# Nanobody substitutions against a Bacteroidota toxin

The target is a toxin from Bacteroidota, possibly just one domain of it: MTKDIVQSFLDDFKVKMMILDIVFLNNRVKNAQTLALLEIPVSKQKQIIEELAIENYSEGPIEDTNFVGSPLWVFGKSIKGHELYIKISMGLPNRSTICISFHIAEFPINYPLK

The starting nanobody, numbered sequentially along its chain: QVQLQESGGGLVQSGGSLRLSCAASRNISRINFFGWYRQAPGNQRELVASIFGSSFTEYVDSVKGRFTISRDIAENTVYLQMNSLNPEDTAVYYCKGTIVLRGKAESYWGKGTQVTVSS

Structure prediction before any mutation:
């Protein structure tokens, strides 16, 4: 996976997010537990997504096993001393982007472009 | 400021094809989003096809496989190729361009072009 491909995805994702917003699946158990533990409000979640860079890239595109409409992309980012596992997707046409996973990583995240 | 002008609409028989053009007053490589929208009488304007950034395209289900959005930087124009048209495609078609700067999106609309598909 090259830096150009990941940068292009992030640019396109952020454009779509800015126009059609992002939905966070915060009722998923790991996500809810992370938000409660780290006291992260929803407005901060969007800011964290906006700050993702190629250095945060871990994996993707991968098959849409969550049936959200587009391939899945995985990133990692340190927040309040914890490494967060972040999984996002472009979603469905003319619908919001989606953040499926937003939780403390259970295993060290690999950063192939760092 | 971006000005957008659509052309290429008209009357076509069911099963026919049309190619819509959207000419931009500014270099289209600097515009982050282009979308083709349509509005039939009594309905809200709805997305038909879009291109985000350089190459990410999306289509609504009703046009997927029949319509193609594309850009021609040399002609400074965005196109919508419409094949296998049916009467349900009848609408005014609008081009939208969006620039994202400093976390803010500013959108510009063309004036529209009529597409009428007869049975």

Every structure and binding outcome here comes from prediction, with nothing measured.

## Around the target's Asp12, Lys16 and Ile19

The first mutant, p.Thr98Tyr in CDR3, was predicted to weaken binding greatly. Thr98 had rested against the target's Ile19, whereas the mutant could not be placed reliably on the toxin. A tyrosine ring may have needed more room than this spot offered.

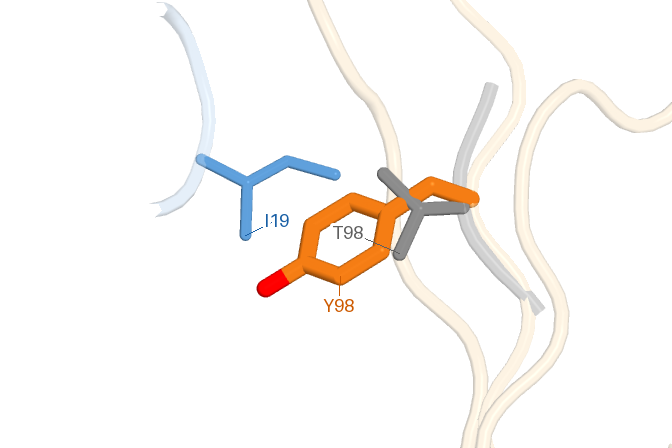
The p.Thr98Tyr mutant overlaid on the earlier pose near Ile19, with the old side chain gray, the new one orange and target residues blue. Here and below, any dashes link polar atoms that lie close in one sampled model; a bond that most other predictions lack is treated as absent in the text.

With p.Gly53Ser and p.Ser54Asp in CDR2, the modelled interface deteriorated sharply. Both original residues had grazed the target's Asp12, and Ser54 also its Ser8, but the mutant's position was uncertain. Repulsion between the new aspartate and Asp12 was plausible, as was crowding where the glycine had been.

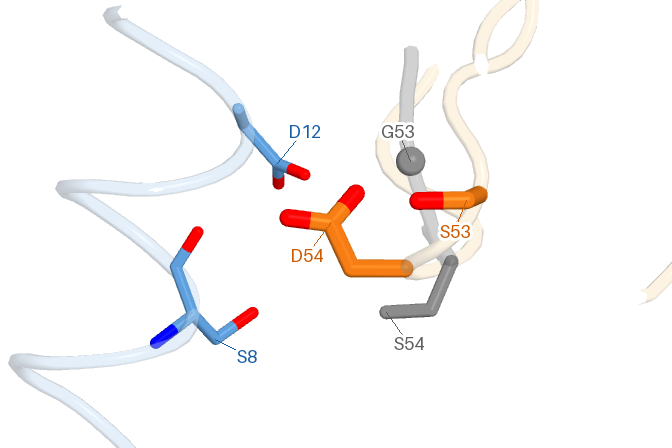
The p.Gly53Ser and p.Ser54Asp side chains on the earlier pose, beside target Ser8 and Asp12.

Combining p.Phe52Trp in CDR2 with p.Val100Pro in CDR3 gave lower predicted affinity. Phe52 had lain against the target's Lys16 and Val100 against its Met18. No trustworthy pose emerged to show whether the larger ring or proline's backbone constraint mattered more.

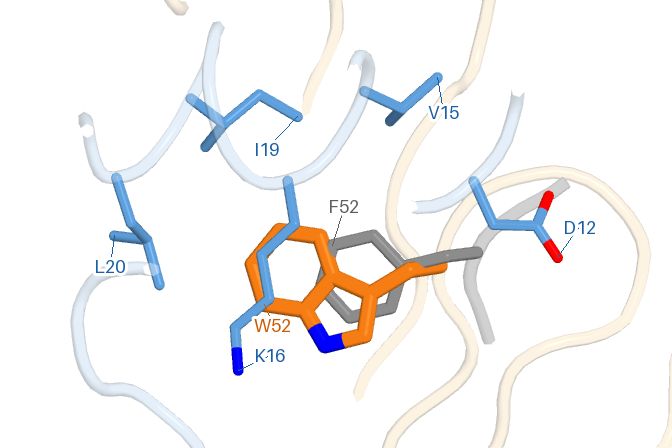
A view of p.Phe52Trp with target Asp12, Val15, Lys16, Ile19 and Leu20.

The CDR3 pair p.Val100Tyr and p.Gly103Tyr was expected to hurt badly. Val100's packing and Gly103's faint touch on the target's Met18 gave way to an unresolved binding arrangement. Two bulky rings may have been too much beside this helix.

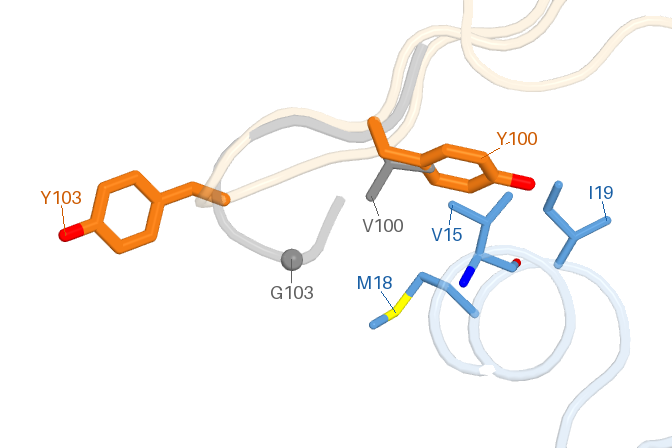
The p.Val100Tyr and p.Gly103Tyr mutant overlaid on the earlier pose at target Val15, Met18 and Ile19.

After p.Arg102Lys in CDR3, predicted affinity was about the same. Neither side chain touched the toxin consistently, and the positive charge was preserved. The binder's Phe56 gained a backbone hydrogen bond to target Asp12, but the starting design remained the incumbent, the best so far.

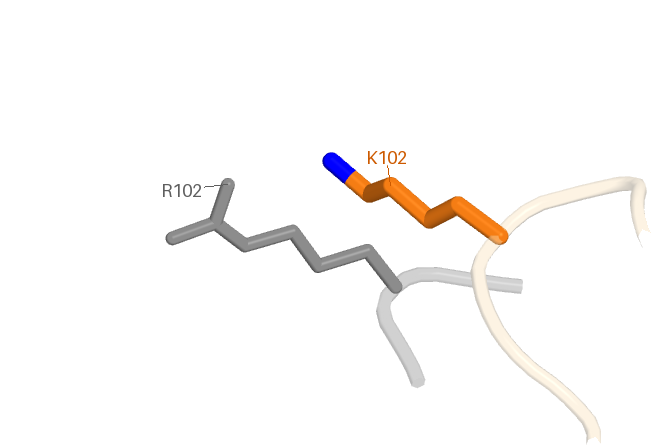
The p.Arg102Lys substitution, with no target residue near enough to draw.

Together, p.Phe56Thr and p.Glu58Leu in CDR2 were predicted to weaken binding severely. Phe56 had packed against the target's Asp12 and Met90, while Glu58 lay against Pro93 and Lys16, forming a salt bridge with the latter. The mutant had no dependable pose, perhaps because it gave up both a broad packing surface and a complementary charge.

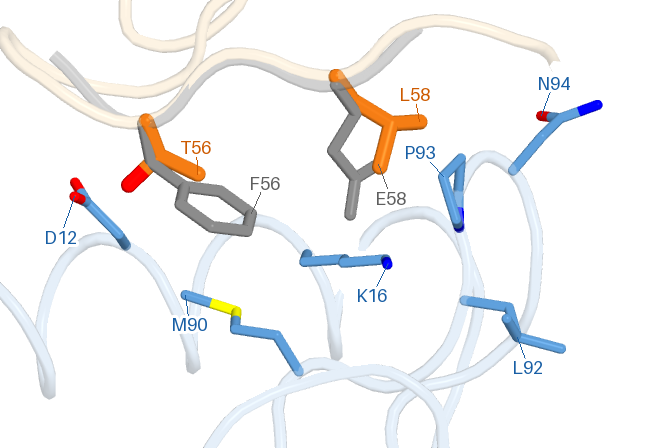
The p.Phe56Thr and p.Glu58Leu mutant on the earlier pose, near target Asp12, Lys16, Met90 and Pro93.

The pairing of p.Glu58Asp with p.Thr98Ile was expected to hurt, and the starting design again stayed. Its placement was too uncertain to assign contacts. Aspartate kept the charge but may have fallen short of the target's Lys16; alternatively, isoleucine may have crowded the target's Ile19.

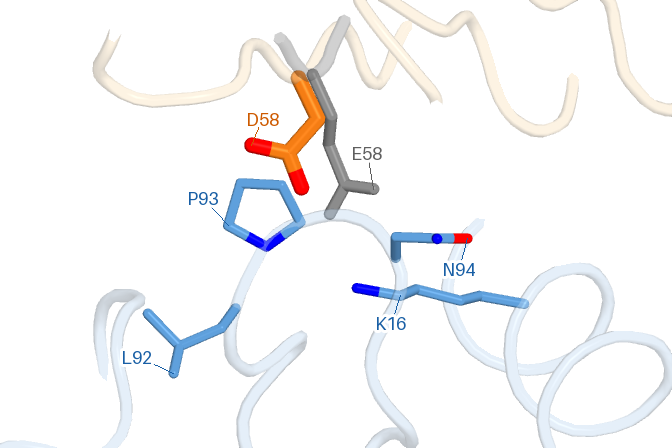
A view of p.Glu58Asp with target Lys16, Leu92, Pro93 and Asn94.

## CDR3 and CDR2 along the target helix

With p.Val100Ile and p.Gly103Leu, the modelled interface improved greatly. Where valine had reached only the target's Met18, Ile100 also met Val15 and Ile19, and Leu103 packed against Met18 where glycine had merely brushed it. In CDR2, Phe52 gained contact with target Leu20, while Ser55 and the Phe56 backbone hydrogen-bonded to target Asp12. Modestly larger aliphatic side chains apparently suited this hydrophobic patch, though their contributions could not be separated. This mutant became the incumbent.

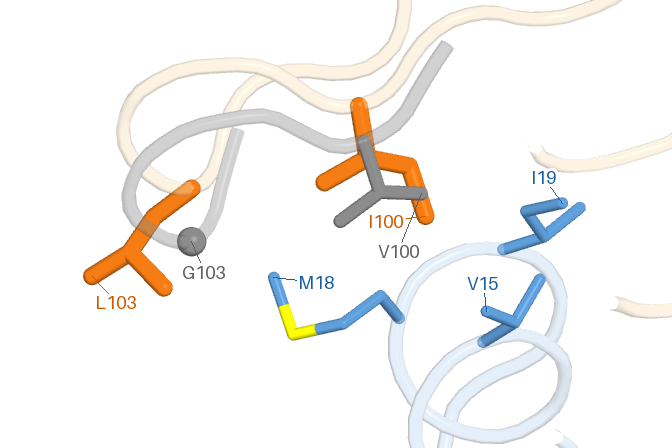
The p.Val100Ile and p.Gly103Leu substitutions beside target Val15, Met18 and Ile19.

Predicted affinity was lower for p.Phe56Met. Methionine kept contact with the target's Met90 but lost both the packing and the backbone hydrogen bond at Asp12. The binder's Phe52 and Ser54 picked up Asp12 contacts, yet Ser55 lost a hydrogen bond there, and Phe52 and Leu103 lost target Leu20 and Met18, respectively. Hydrophobicity alone seemed insufficient at position 56.

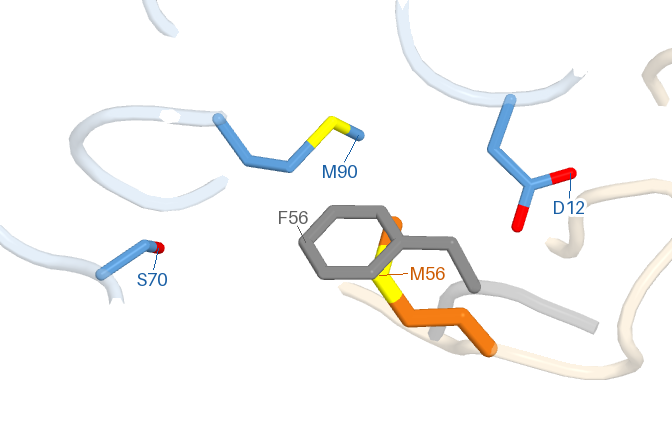
The p.Phe56Met substitution with target Asp12, Ser70 and Met90.

On its own, p.Ser54Arg was predicted to strengthen binding substantially. Serine had offered a backbone hydrogen bond to the target's Asp12. Arginine retained it, lay against target Ser8 and formed salt bridges with Asp4 and Asp11. Its long reach and broad, positively charged tip probably suited this acidic stretch of helix, and the incumbent now carried Arg54.

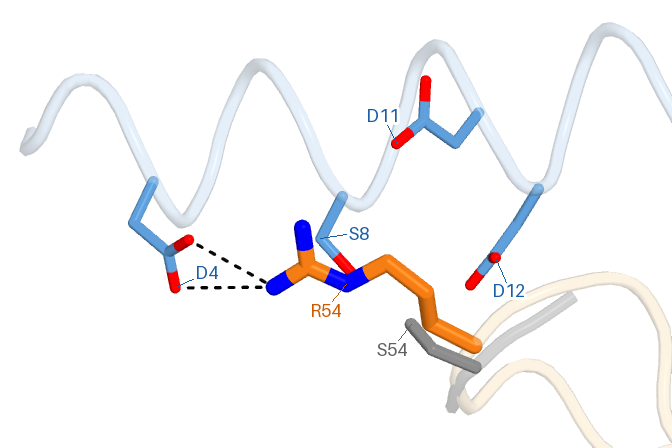
The p.Ser54Arg substitution with target Asp4, Ser8, Asp11 and Asp12.

The modelled interface deteriorated heavily under p.Phe52Glu and p.Ser55Leu. Phe52 had covered the target's Val15, Lys16 and Leu20, and Ser55 had hydrogen-bonded to Asp12 through both backbone and side chain. The mutant found no convincing pose. Putting a charge on a largely greasy surface and removing a bonding hydroxyl could each have contributed.

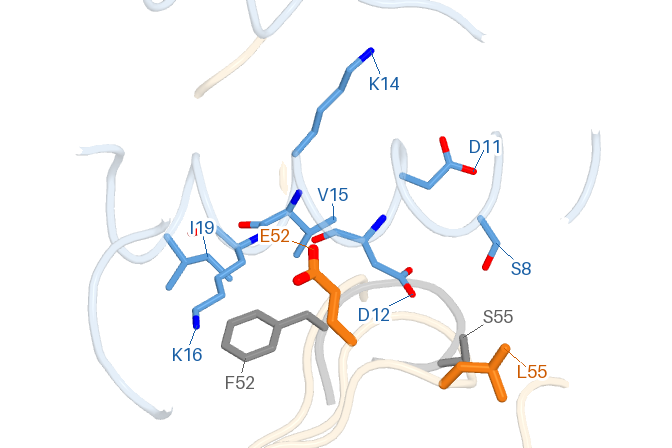
The p.Phe52Glu and p.Ser55Leu mutant overlaid on the earlier pose, near target Asp12, Val15, Lys16 and Ile19.

Introducing p.Leu103Lys and p.Ala105Lys in CDR3 was expected to help. Lys103 preserved leucine's packing on the target's Met18 and added a salt bridge to Glu50. Lys105 hydrogen-bonded to the backbone of target Met18 and Ile19, where alanine had made no consistent contact. Lysine seemed to suit the edge of the patch, with a hydrocarbon stem for packing and a charged tip for polar partners. Both substitutions were carried forward.

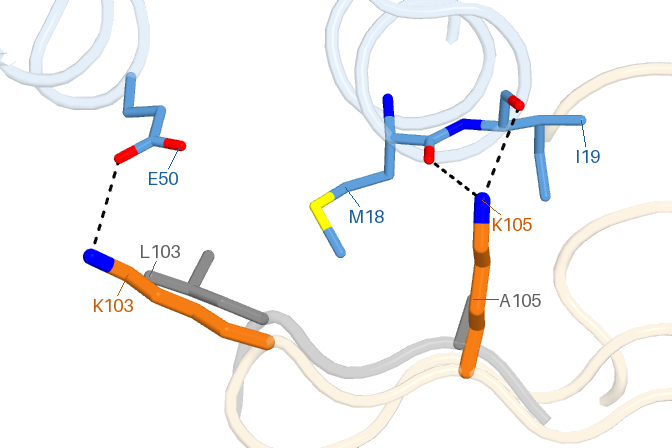
The p.Leu103Lys and p.Ala105Lys substitutions with target Met18, Ile19 and Glu50.

## Between the target's Val15 and Met90

Predicted affinity was much lower with p.Asn32Ile in CDR1 and p.Phe56Ile. Asn32 had touched the target's Val15, and Phe56 had spanned Asp12 and Met90. Isoleucine branches close to the backbone and may have fitted either site poorly, but without a reliable pose the cause stayed open.

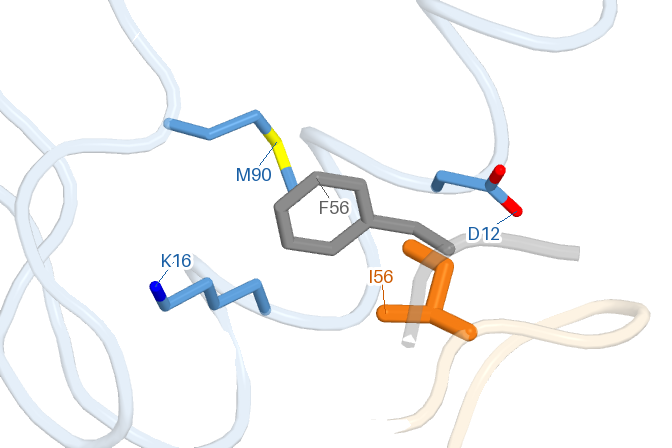
A view of p.Phe56Ile with target Asp12, Lys16 and Met90.

The combination of p.Phe52Tyr and p.Phe56Gln left the modelled interface about as good as before. Tyr52 kept phenylalanine's packing on target Val15, Lys16, Ile19 and Leu20, adding a hydrogen bond to Asn94. Gln56 preserved the contacts with target Asp12 and Met90, so a ring was not essential there in this pairing. The binder's Ser50 also bonded to Asn94 and Glu58 packed on Lys16, but Arg54 lost its bridge to target Asp11. Gains and losses may have cancelled, and the incumbent stayed.

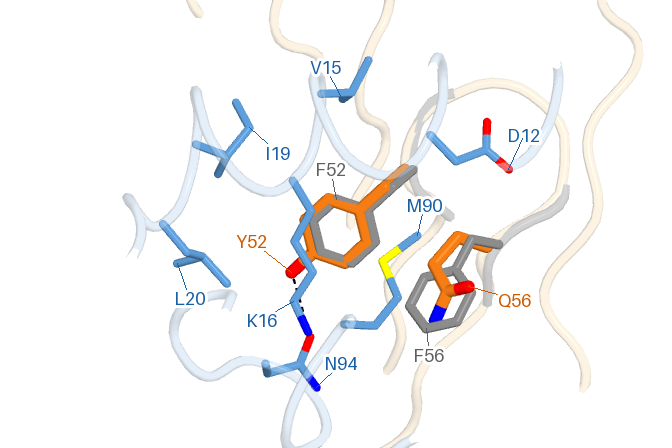
The p.Phe52Tyr and p.Phe56Gln substitutions among target Asp12, Val15, Lys16, Ile19, Leu20, Met90 and Asn94.

Adding a methyl group through p.Gly53Ala was predicted to weaken binding. Glycine had only skimmed the target's Asp12 and Val15. Ala53 made a backbone hydrogen bond to Asp12, and the binder's Phe52 and Arg54 gained packing around that residue. However, Phe52 lost target Ile19 and Leu20, and Ser55 lost a hydrogen bond to Asp12. Even this small side chain seemed to shift the loop off the hydrophobic patch.

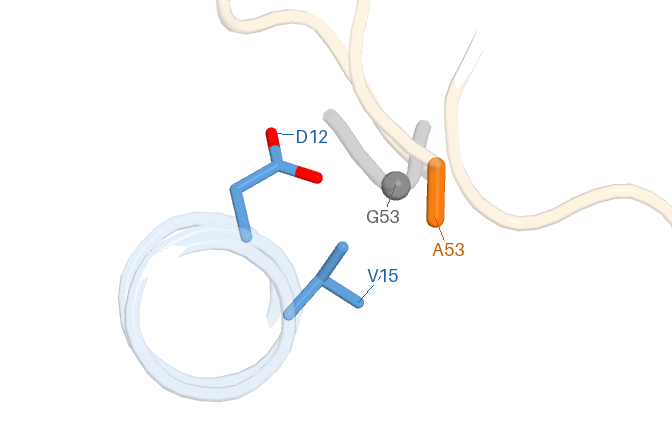
The p.Gly53Ala substitution beside target Asp12 and Val15.

The substitution p.Ile100Met made the modelled interface deteriorate markedly. Isoleucine had touched the target's Val15, Met18 and Ile19, but methionine held only Met18, and the binder's Lys103 lost its bridge to target Glu50. A compact, branched shape probably filled this site better than a flexible chain.

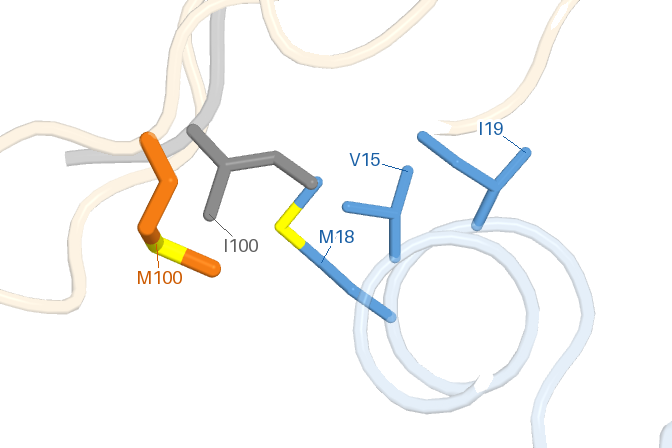
The p.Ile100Met substitution with target Val15, Met18 and Ile19.

## CDR2 and the acidic stretch

Predicted affinity barely moved with p.Ser55His and p.Tyr59Phe, which were not kept. His55 retained the backbone hydrogen bond to the target's Asp12, while its side chain bonded to Ser8 instead. Position 59 only grazed target Pro93 with either ring. Arg54 lost target Asp4 and Ser8, and Lys105 its bond to Ile19's backbone, so the contacts did not readily explain the even result.

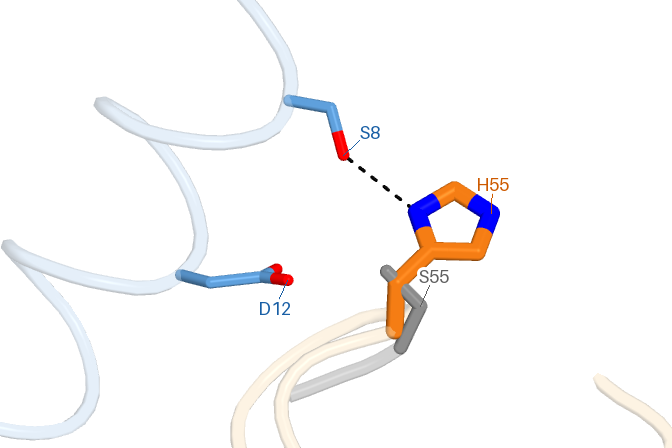
A view of p.Ser55His with target Ser8 and Asp12.

Pairing p.Arg54Lys with p.Ile100Met was expected to hurt considerably. Lys54 held none of arginine's contacts with target Asp4, Ser8, Asp11 and Asp12, and Met100 again reached only Met18. The binder's Ser55 lost its bonds to Asp12, Asn32 shifted from target Val15 to Met18, and Glu58 gained packing on Lys16. Met100 alone had already been costly, so lysine's share was unclear, though its lost contacts suggested that charge alone could not replace arginine.

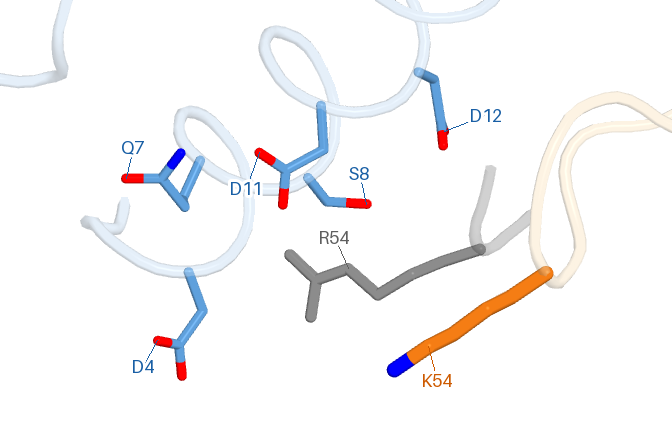
A view of p.Arg54Lys with target Asp4, Gln7, Ser8, Asp11 and Asp12.

## The whole interface

The best design carried p.Ser54Arg, p.Val100Ile, p.Gly103Lys (by way of leucine) and p.Ala105Lys, with a confidently modelled interface and much higher predicted affinity than the start.

Its sequence: QVQLQESGGGLVQSGGSLRLSCAASRNISRINFFGWYRQAPGNQRELVASIFGRSFTEYVDSVKGRFTISRDIAENTVYLQMNSLNPEDTAVYYCKGTIILRKKKESYWGKGTQVTVSS

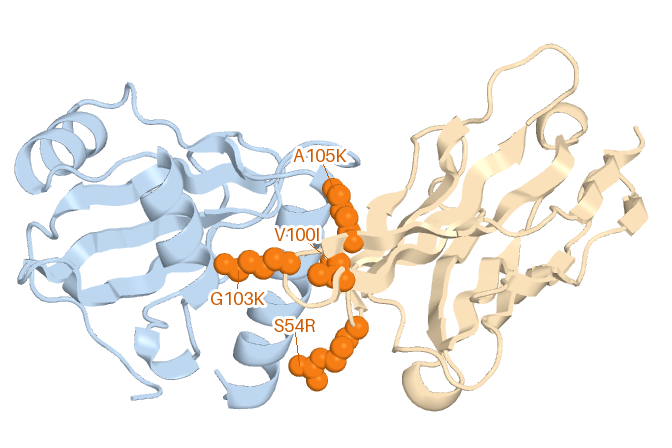
The final complex, with the target pale blue, the binder pale orange and side chains changed from the start as orange spheres.

The predictions favor a binder that covers the target's hydrophobic patch and meets the charges around it. Compact, branched Ile100 suits target Val15, Met18 and Ile19, alongside a phenylalanine-sized ring at 52 and support from the binder's Asn32, Phe33 and Thr98. Arg54 reaches target Asp4 and Asp11, Glu58 pairs with Lys16, and lysines at 103 and 105 meet Glu50 and exposed backbone. Near target Asp12, the models favor glycine at 53, a hydrogen-bonding side chain at 55, and a residue at 56 that also reaches Met90, as phenylalanine and glutamine did.

They disfavor tyrosine at 98, alanine at 53 and methionine at 56 or 100. On the weaker evidence of paired substitutions, they also argue against acids at 52 or 54, tryptophan at 52, tyrosines at 100 and 103, and shortening or neutralizing Glu58.